# Shaping a minibinder against an ester cyclase

The target is an ester cyclase from the Rhizobium/Agrobacterium group.

Target sequence: MSDHKKAIVRKLIEEVQVGGNYAVFDALMHPDFIDHTPTPGFAPDRDSVRAFYRAFHASFSEPVCEIDFQTAEGDLVTTRKVYSVTHTGAFNGIPPTGRRITFDVIDVLKIEGEFITAHWGILNLMKIVAQIS

Starting binder: MKTLTELLDEAIAEGYSFPRIAILLFENAGKEEEDELMEIIDEAYEFWKPFDAALREERRRRQ

All structures and effects described here are predictions from a structural model, and none has been verified by measurement.

## The two ends of the interface

The first mutant carries the binder swaps F18->S/Y45->L and is predicted to destabilize the complex. In the starting binder, F18 on helix 2 and Y45 on helix 3 both lie against the target's F69, and F18 also touches target T78. The mutant cannot be placed reliably on the target. Losing both rings probably leaves that patch poorly covered, so the starting design remains the current lead.

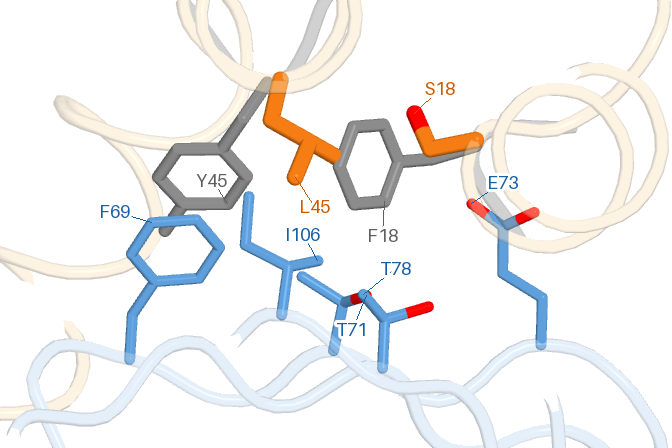
Binder swaps F18->S/Y45->L near target F69, T71 and T78, with old side chains in gray, new ones in orange and target residues in blue. Dashes in these pictures mark polar contacts in a single prediction; a bond that most other predictions lack is treated as absent in the text.

With E34->I/R56->K, predicted affinity is lower. Binder E34, early in helix 3, rests against target I122 and N124, while binder R56 sits near the like charge of target K6. Lysine keeps that charge, and isoleucine puts a branched hydrocarbon beside a polar asparagine. Without a dependable pose, neither swap can be singled out.

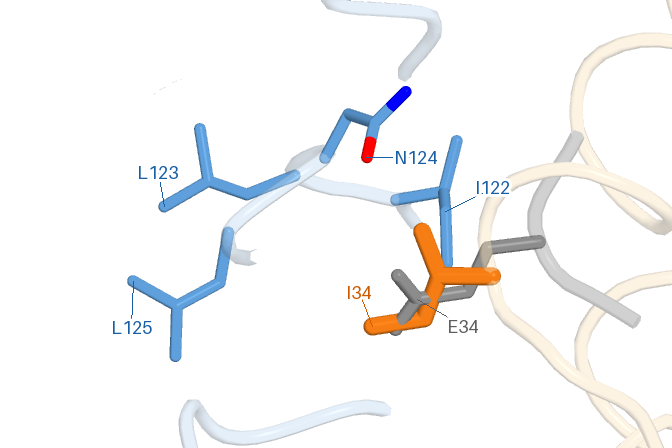
E34->I beside target residues I122 to L125.

E34->S alone leaves computed binding about the same. Serine keeps the contacts with target I122 and N124 and adds a hydrogen bond to N124. The long acidic side chain therefore seems dispensable, but the swap is not carried forward.

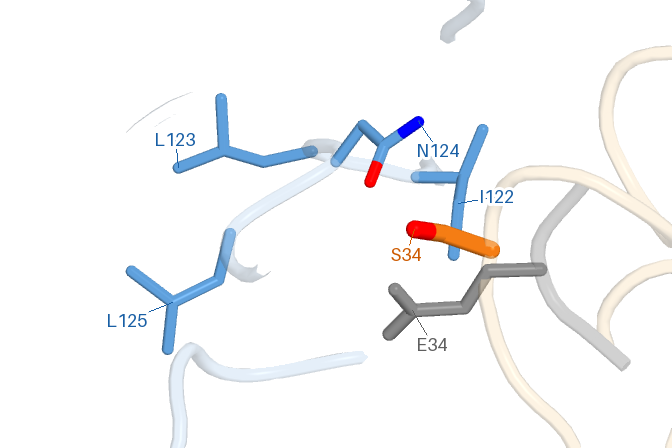
E34->S with target I122, L123, N124 and L125.

The mutant F51->A/E57->A comes out ahead in the prediction and becomes the current lead. Both positions lie late in helix 3, and neither touches the target consistently before or after, so contacts do not explain the gain. Alanine favors helices and may help the binder hold its shape.

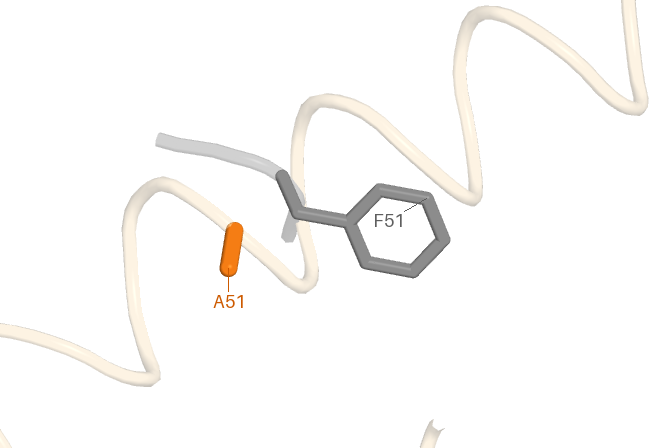
F51->A, with the old binder laid onto the new pose and no target residue close enough to draw.

## The face of the target's strands

I23->S makes the modelled interaction much weaker. On helix 2, I23 nestles among the target's L76, V108 and W120, and with serine there the binder has no well-defined placement. A small hydroxyl-bearing side chain probably cannot fill this hydrophobic site. Because the swap comes alone, it is direct evidence that position 23 matters to the prediction.

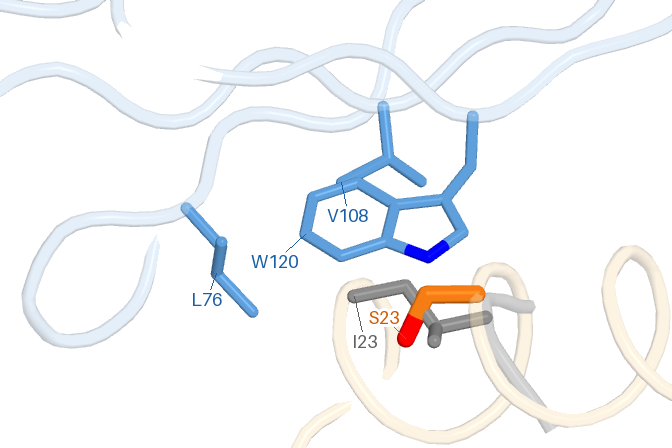
I23->S among target L76, V108 and W120.

Computed binding goes down with Y45->I. In the current lead, the tyrosine touches target F69 and T71. Isoleucine keeps F69 but trades T71 for target R80. Elsewhere, binder K49 reaches F69 and binder M38 loses target V105. A flat ring seems to suit this patch better than a branched aliphatic group.

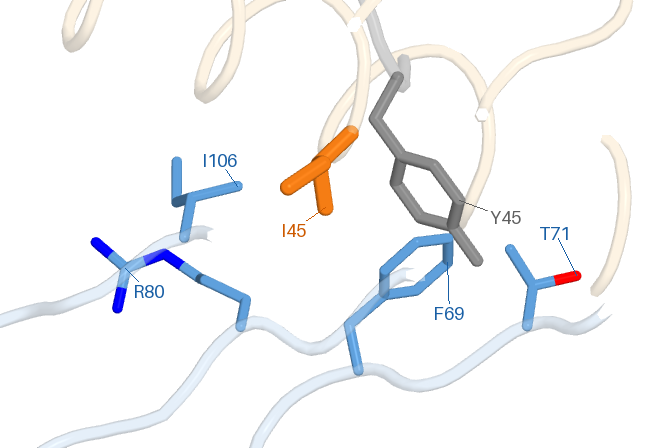
Y45->I with target F69, T71, R80 and I106.

D42->E, in the middle of helix 3, comes out behind in the prediction. Both acids form a salt bridge with the target's R80. The longer glutamate also touches target I106, but it brings its charge close to target D104. That repulsion plausibly outweighs the added contact, a reminder that reach matters even when charge is conserved.

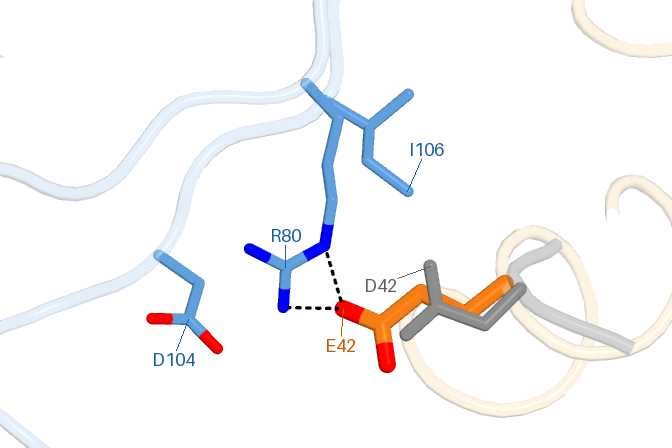
D42->E near target R80, D104 and I106.

For E34->D/L37->H, predicted affinity is far lower. In the current lead, E34 only grazes target I122 and N124, while binder L37 leans on I122. The mutant has no trustworthy pose. Replacing leucine with polar histidine at a hydrophobic contact is a likely cause, although this mutant does not separate the swaps.

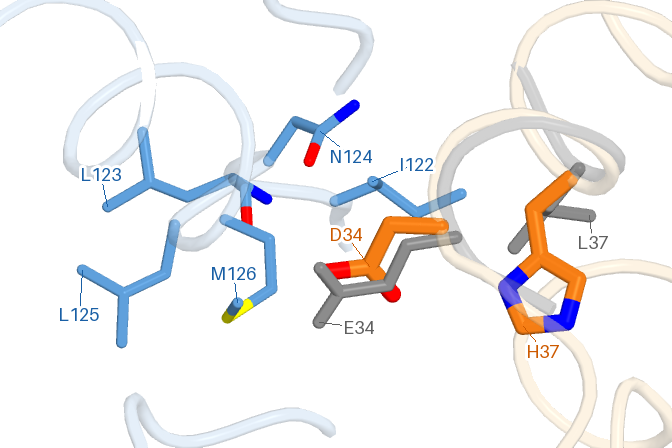
E34->D/L37->H alongside target residues I122 to M126.

The mutant E34->D/D35->E/Y45->F finishes about level in the prediction, and the current lead stays. Binder D34 settles against target I122 and N124, while E35 gives up the hydrogen bond that D35 makes to N124. Binder F45 covers target F69 and T71 as tyrosine does, suggesting that the ring matters more than the hydroxyl. Tolerance of D34 here also points toward L37->H as the trouble in the previous mutant, though gains and losses could be cancelling.

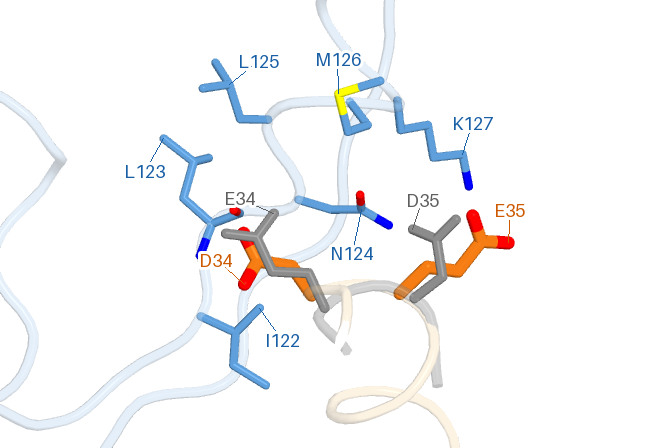
E34->D/D35->E alongside target residues I122 to K127.

## The loop and the start of helix 3

E32->T is predicted to stabilize the complex greatly, and it joins the current lead. Position 32 lies in the binder's loop before helix 3, where neither residue makes lasting contact with the target. The contacts offer no explanation, although threonine might help the loop position the helix that follows.

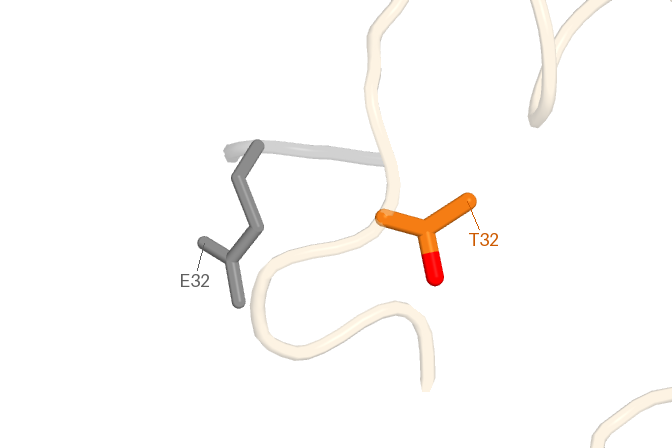
E32->T, shown with the old binder laid onto the new pose and no target residue within drawing range.

When E34->S is made on this background, computed binding goes up, and the swap is kept. Here the glutamate touches target I122 and N124 and hydrogen-bonds to the backbone of target L125, whereas serine bonds to the backbone of target L123. Next door, binder D35 exchanges its hydrogen bond to N124 for close contact with that residue, and now both touches target M126 and bonds to its backbone. The shorter side chain may let the helix seat more snugly. The same swap was neutral earlier, so its value appears to depend on the rest of the binder.

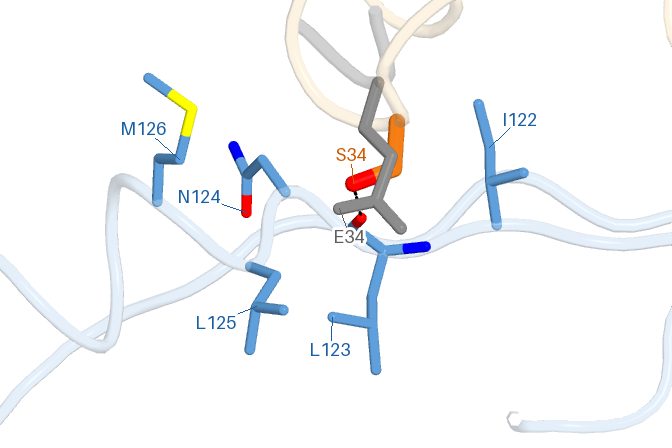
E34->S beside target residues I122 to M126.

The modelled interaction gets much weaker with E27->D/E33->R/Y45->R. In the current lead, E27 on helix 2 touches and hydrogen-bonds to target W120, loop residue E33 brushes target M126, and Y45 meets target F69. The mutant's placement is too uncertain to read. Aspartate may be too short for the hydrogen bond, and arginine may be a poor substitute for a ring, but their shares are unknown.

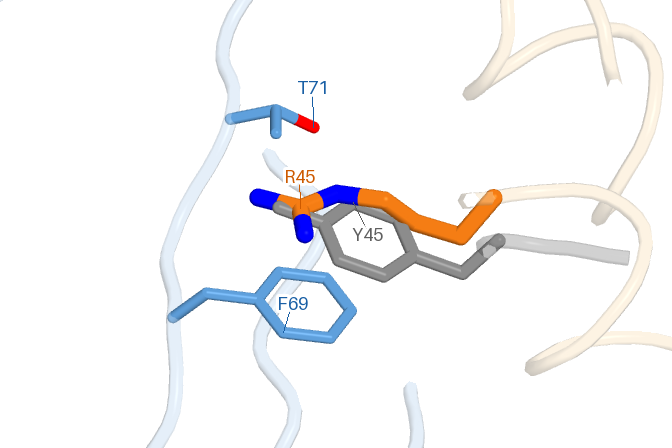
Y45->R next to target F69 and T71.

## The patch around target I106 and I122 and its rim

Predicted affinity is higher for Y16->W/I41->L/F47->K, and all three swaps pass into the current lead. On helix 3, I41 touches only target I106, while leucine spans I106 and I122. Binder F26 meanwhile loses contact with target D107. Positions 16, in a loop, and 47, on helix 3, have no persistent target contact in either form. Leucine's wider coverage is the visible candidate, but the other swaps could act through the binder's fold.

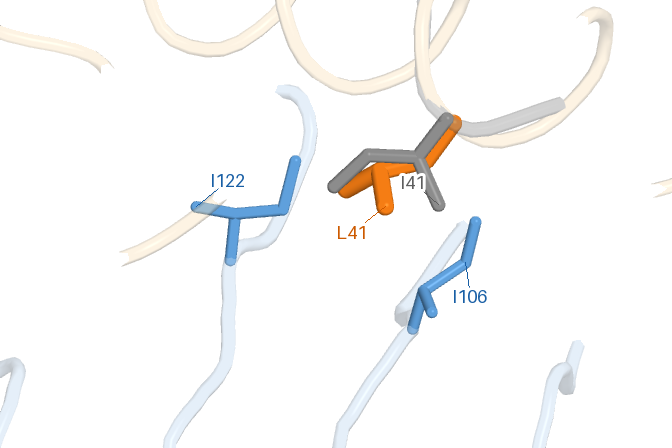
I41->L with target I106 and I122.

F26->I/S34->M/W48->S falls far behind in the prediction. On helix 2, F26 spreads across target I106, W120, G121 and I122, of which isoleucine retains only W120 and I122. Binder M34 touches target I122 and N124 but lacks serine's bond to the target L123 backbone. Binder S48 loses the contact that tryptophan makes with target T71, although Y45 now reaches that residue. Each swap removes an interaction, so any of them could contribute.

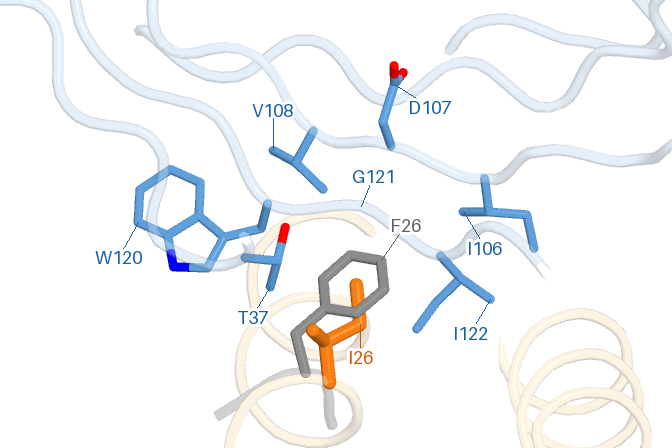
F26->I amid target I106, W120, G121 and I122.

With F26->Y/L41->K/D42->K, computed binding drops steeply. Binder Y26 reaches target T37 and hydrogen-bonds to the backbone of target I106 and I122, and binder K41 also bonds to the I106 backbone while losing I122. Binder K42 pairs with target D104 but now faces the like charge of target R80. The new polar contacts probably cannot repay that repulsion and the cost of burying polar groups in a greasy patch. Binder E27 also loses its bond to target W120.

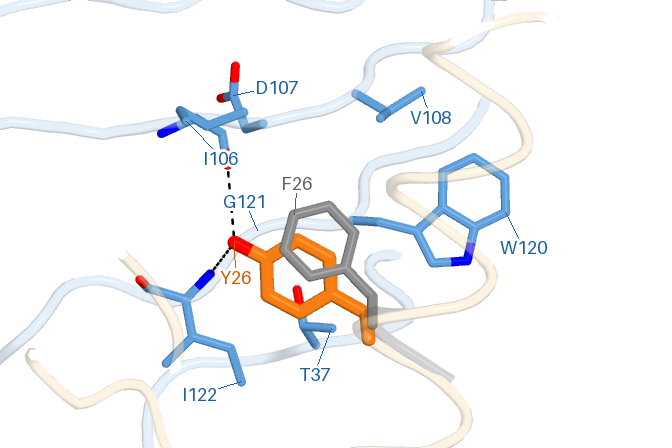
F26->Y amid target T37, I106, W120 and I122.

The single swap L41->F is predicted to destabilize the complex. Phenylalanine keeps target I106 but loses I122, and binder M38 loses target L123. Binder F26 regains target D107 and binder D35 bonds to target N124, evidently without making up the difference. Hydrophobicity alone seems insufficient at position 41, where the rigid ring may fit less well than leucine.

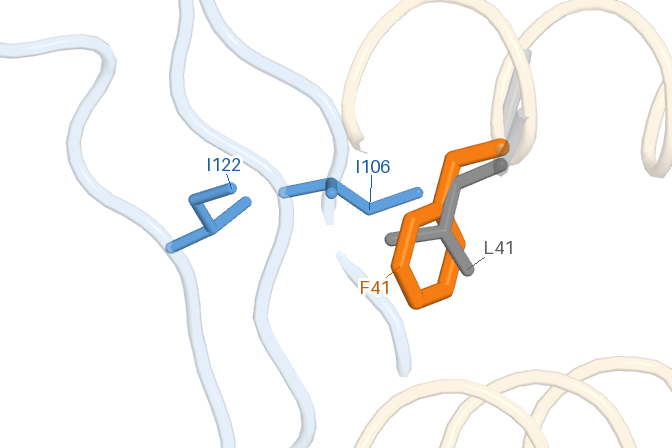
L41->F with target I106 and I122.

E27->V/E33->F lowers predicted affinity. Valine cannot make glutamate's hydrogen bond to target W120 and only skims it, while F33 in the binder's loop finds no regular partner where E33 brushes target M126. Binder M38 also loses target I122 and L123, and binder D35 no longer lies against M126. The missing hydrogen bond is a reasonable suspect, though it is not tested alone.

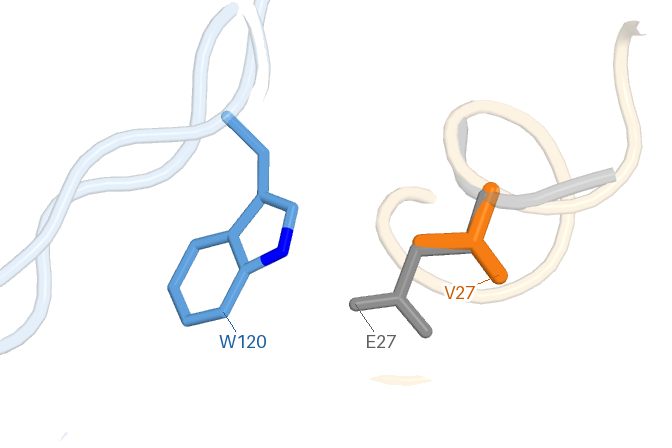
E27->V next to target W120.

D35->E/L41->D weakens the modelled interaction sharply. In the current lead, D35 sits against target N124 and M126 and hydrogen-bonds to the backbone of target L125, M126 and K127, as aspartates often do at the start of a helix. Binder L41 covers target I106 and I122. No reliable pose emerges for the mutant. An acid in that hydrophobic patch is the likelier problem, since E35 was tolerated earlier, although that was before D35 had these backbone bonds.

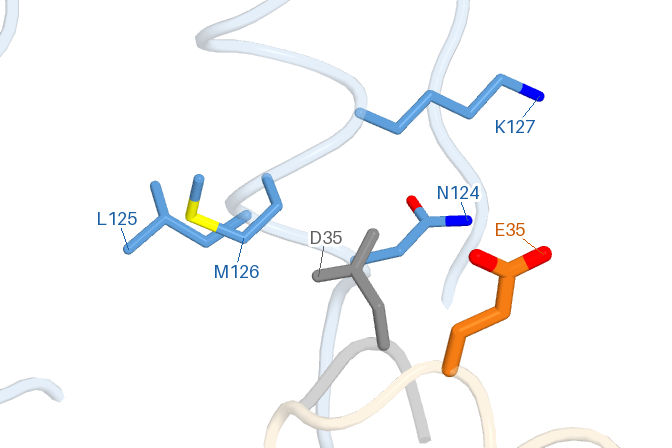
D35->E near target N124 to K127, with the mutant laid onto the earlier design's pose.

## The interface as a whole

The best design of the series combines Y16->W/E32->T/E34->S/I41->L/F47->K/F51->A/E57->A. Its predicted affinity is far higher than that of the starting binder, and its interface is modelled with confidence.

Final binder: MKTLTELLDEAIAEGWSFPRIAILLFENAGKTESDELMEILDEAYEKWKPADAALRAERRRRQ

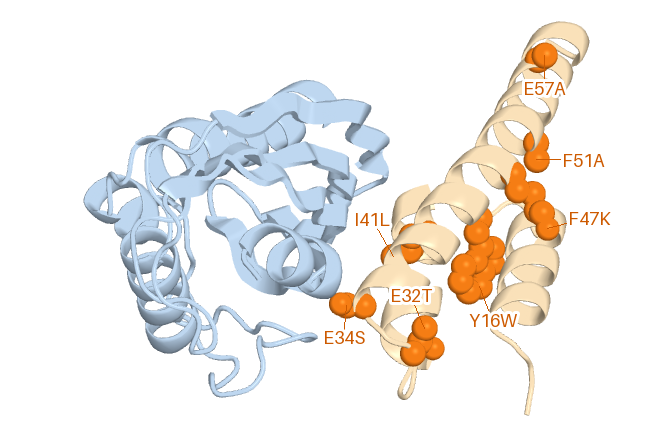
The whole final complex, with the target in pale blue, the binder in pale orange and side chains that differ from the start as orange spheres.

The predictions favor a binder that covers the target's strands with well-fitted hydrophobic side chains. Binder I23 fills the site formed by target L76, V108 and W120, while binder F26, L37, M38 and L41 cover the region around target I106 and I122. Rings at binder positions 18, 45 and 48 meet the patch around target F69 and T71, with either tyrosine or phenylalanine apparently acceptable at 45.

At the rim, the predictions favor polar residues of suitable length: binder S34 and D35 for the target backbone from L123 to K127, binder D42 for target R80, and binder E27 for target W120. Binder S17 also bonds to target E73, though it is never varied. Away from the contacts, T32 and the pair A51 and A57 are favored for reasons the interface does not reveal.

The clearest things to avoid are a small polar residue at 23, a longer acid at 42, phenylalanine at 41 and an aliphatic replacement for the ring at 45. The combined mutants also argue, less directly, against any charge at 41, a positive charge at 42 or 45, histidine at 37, and replacing F26 or E27.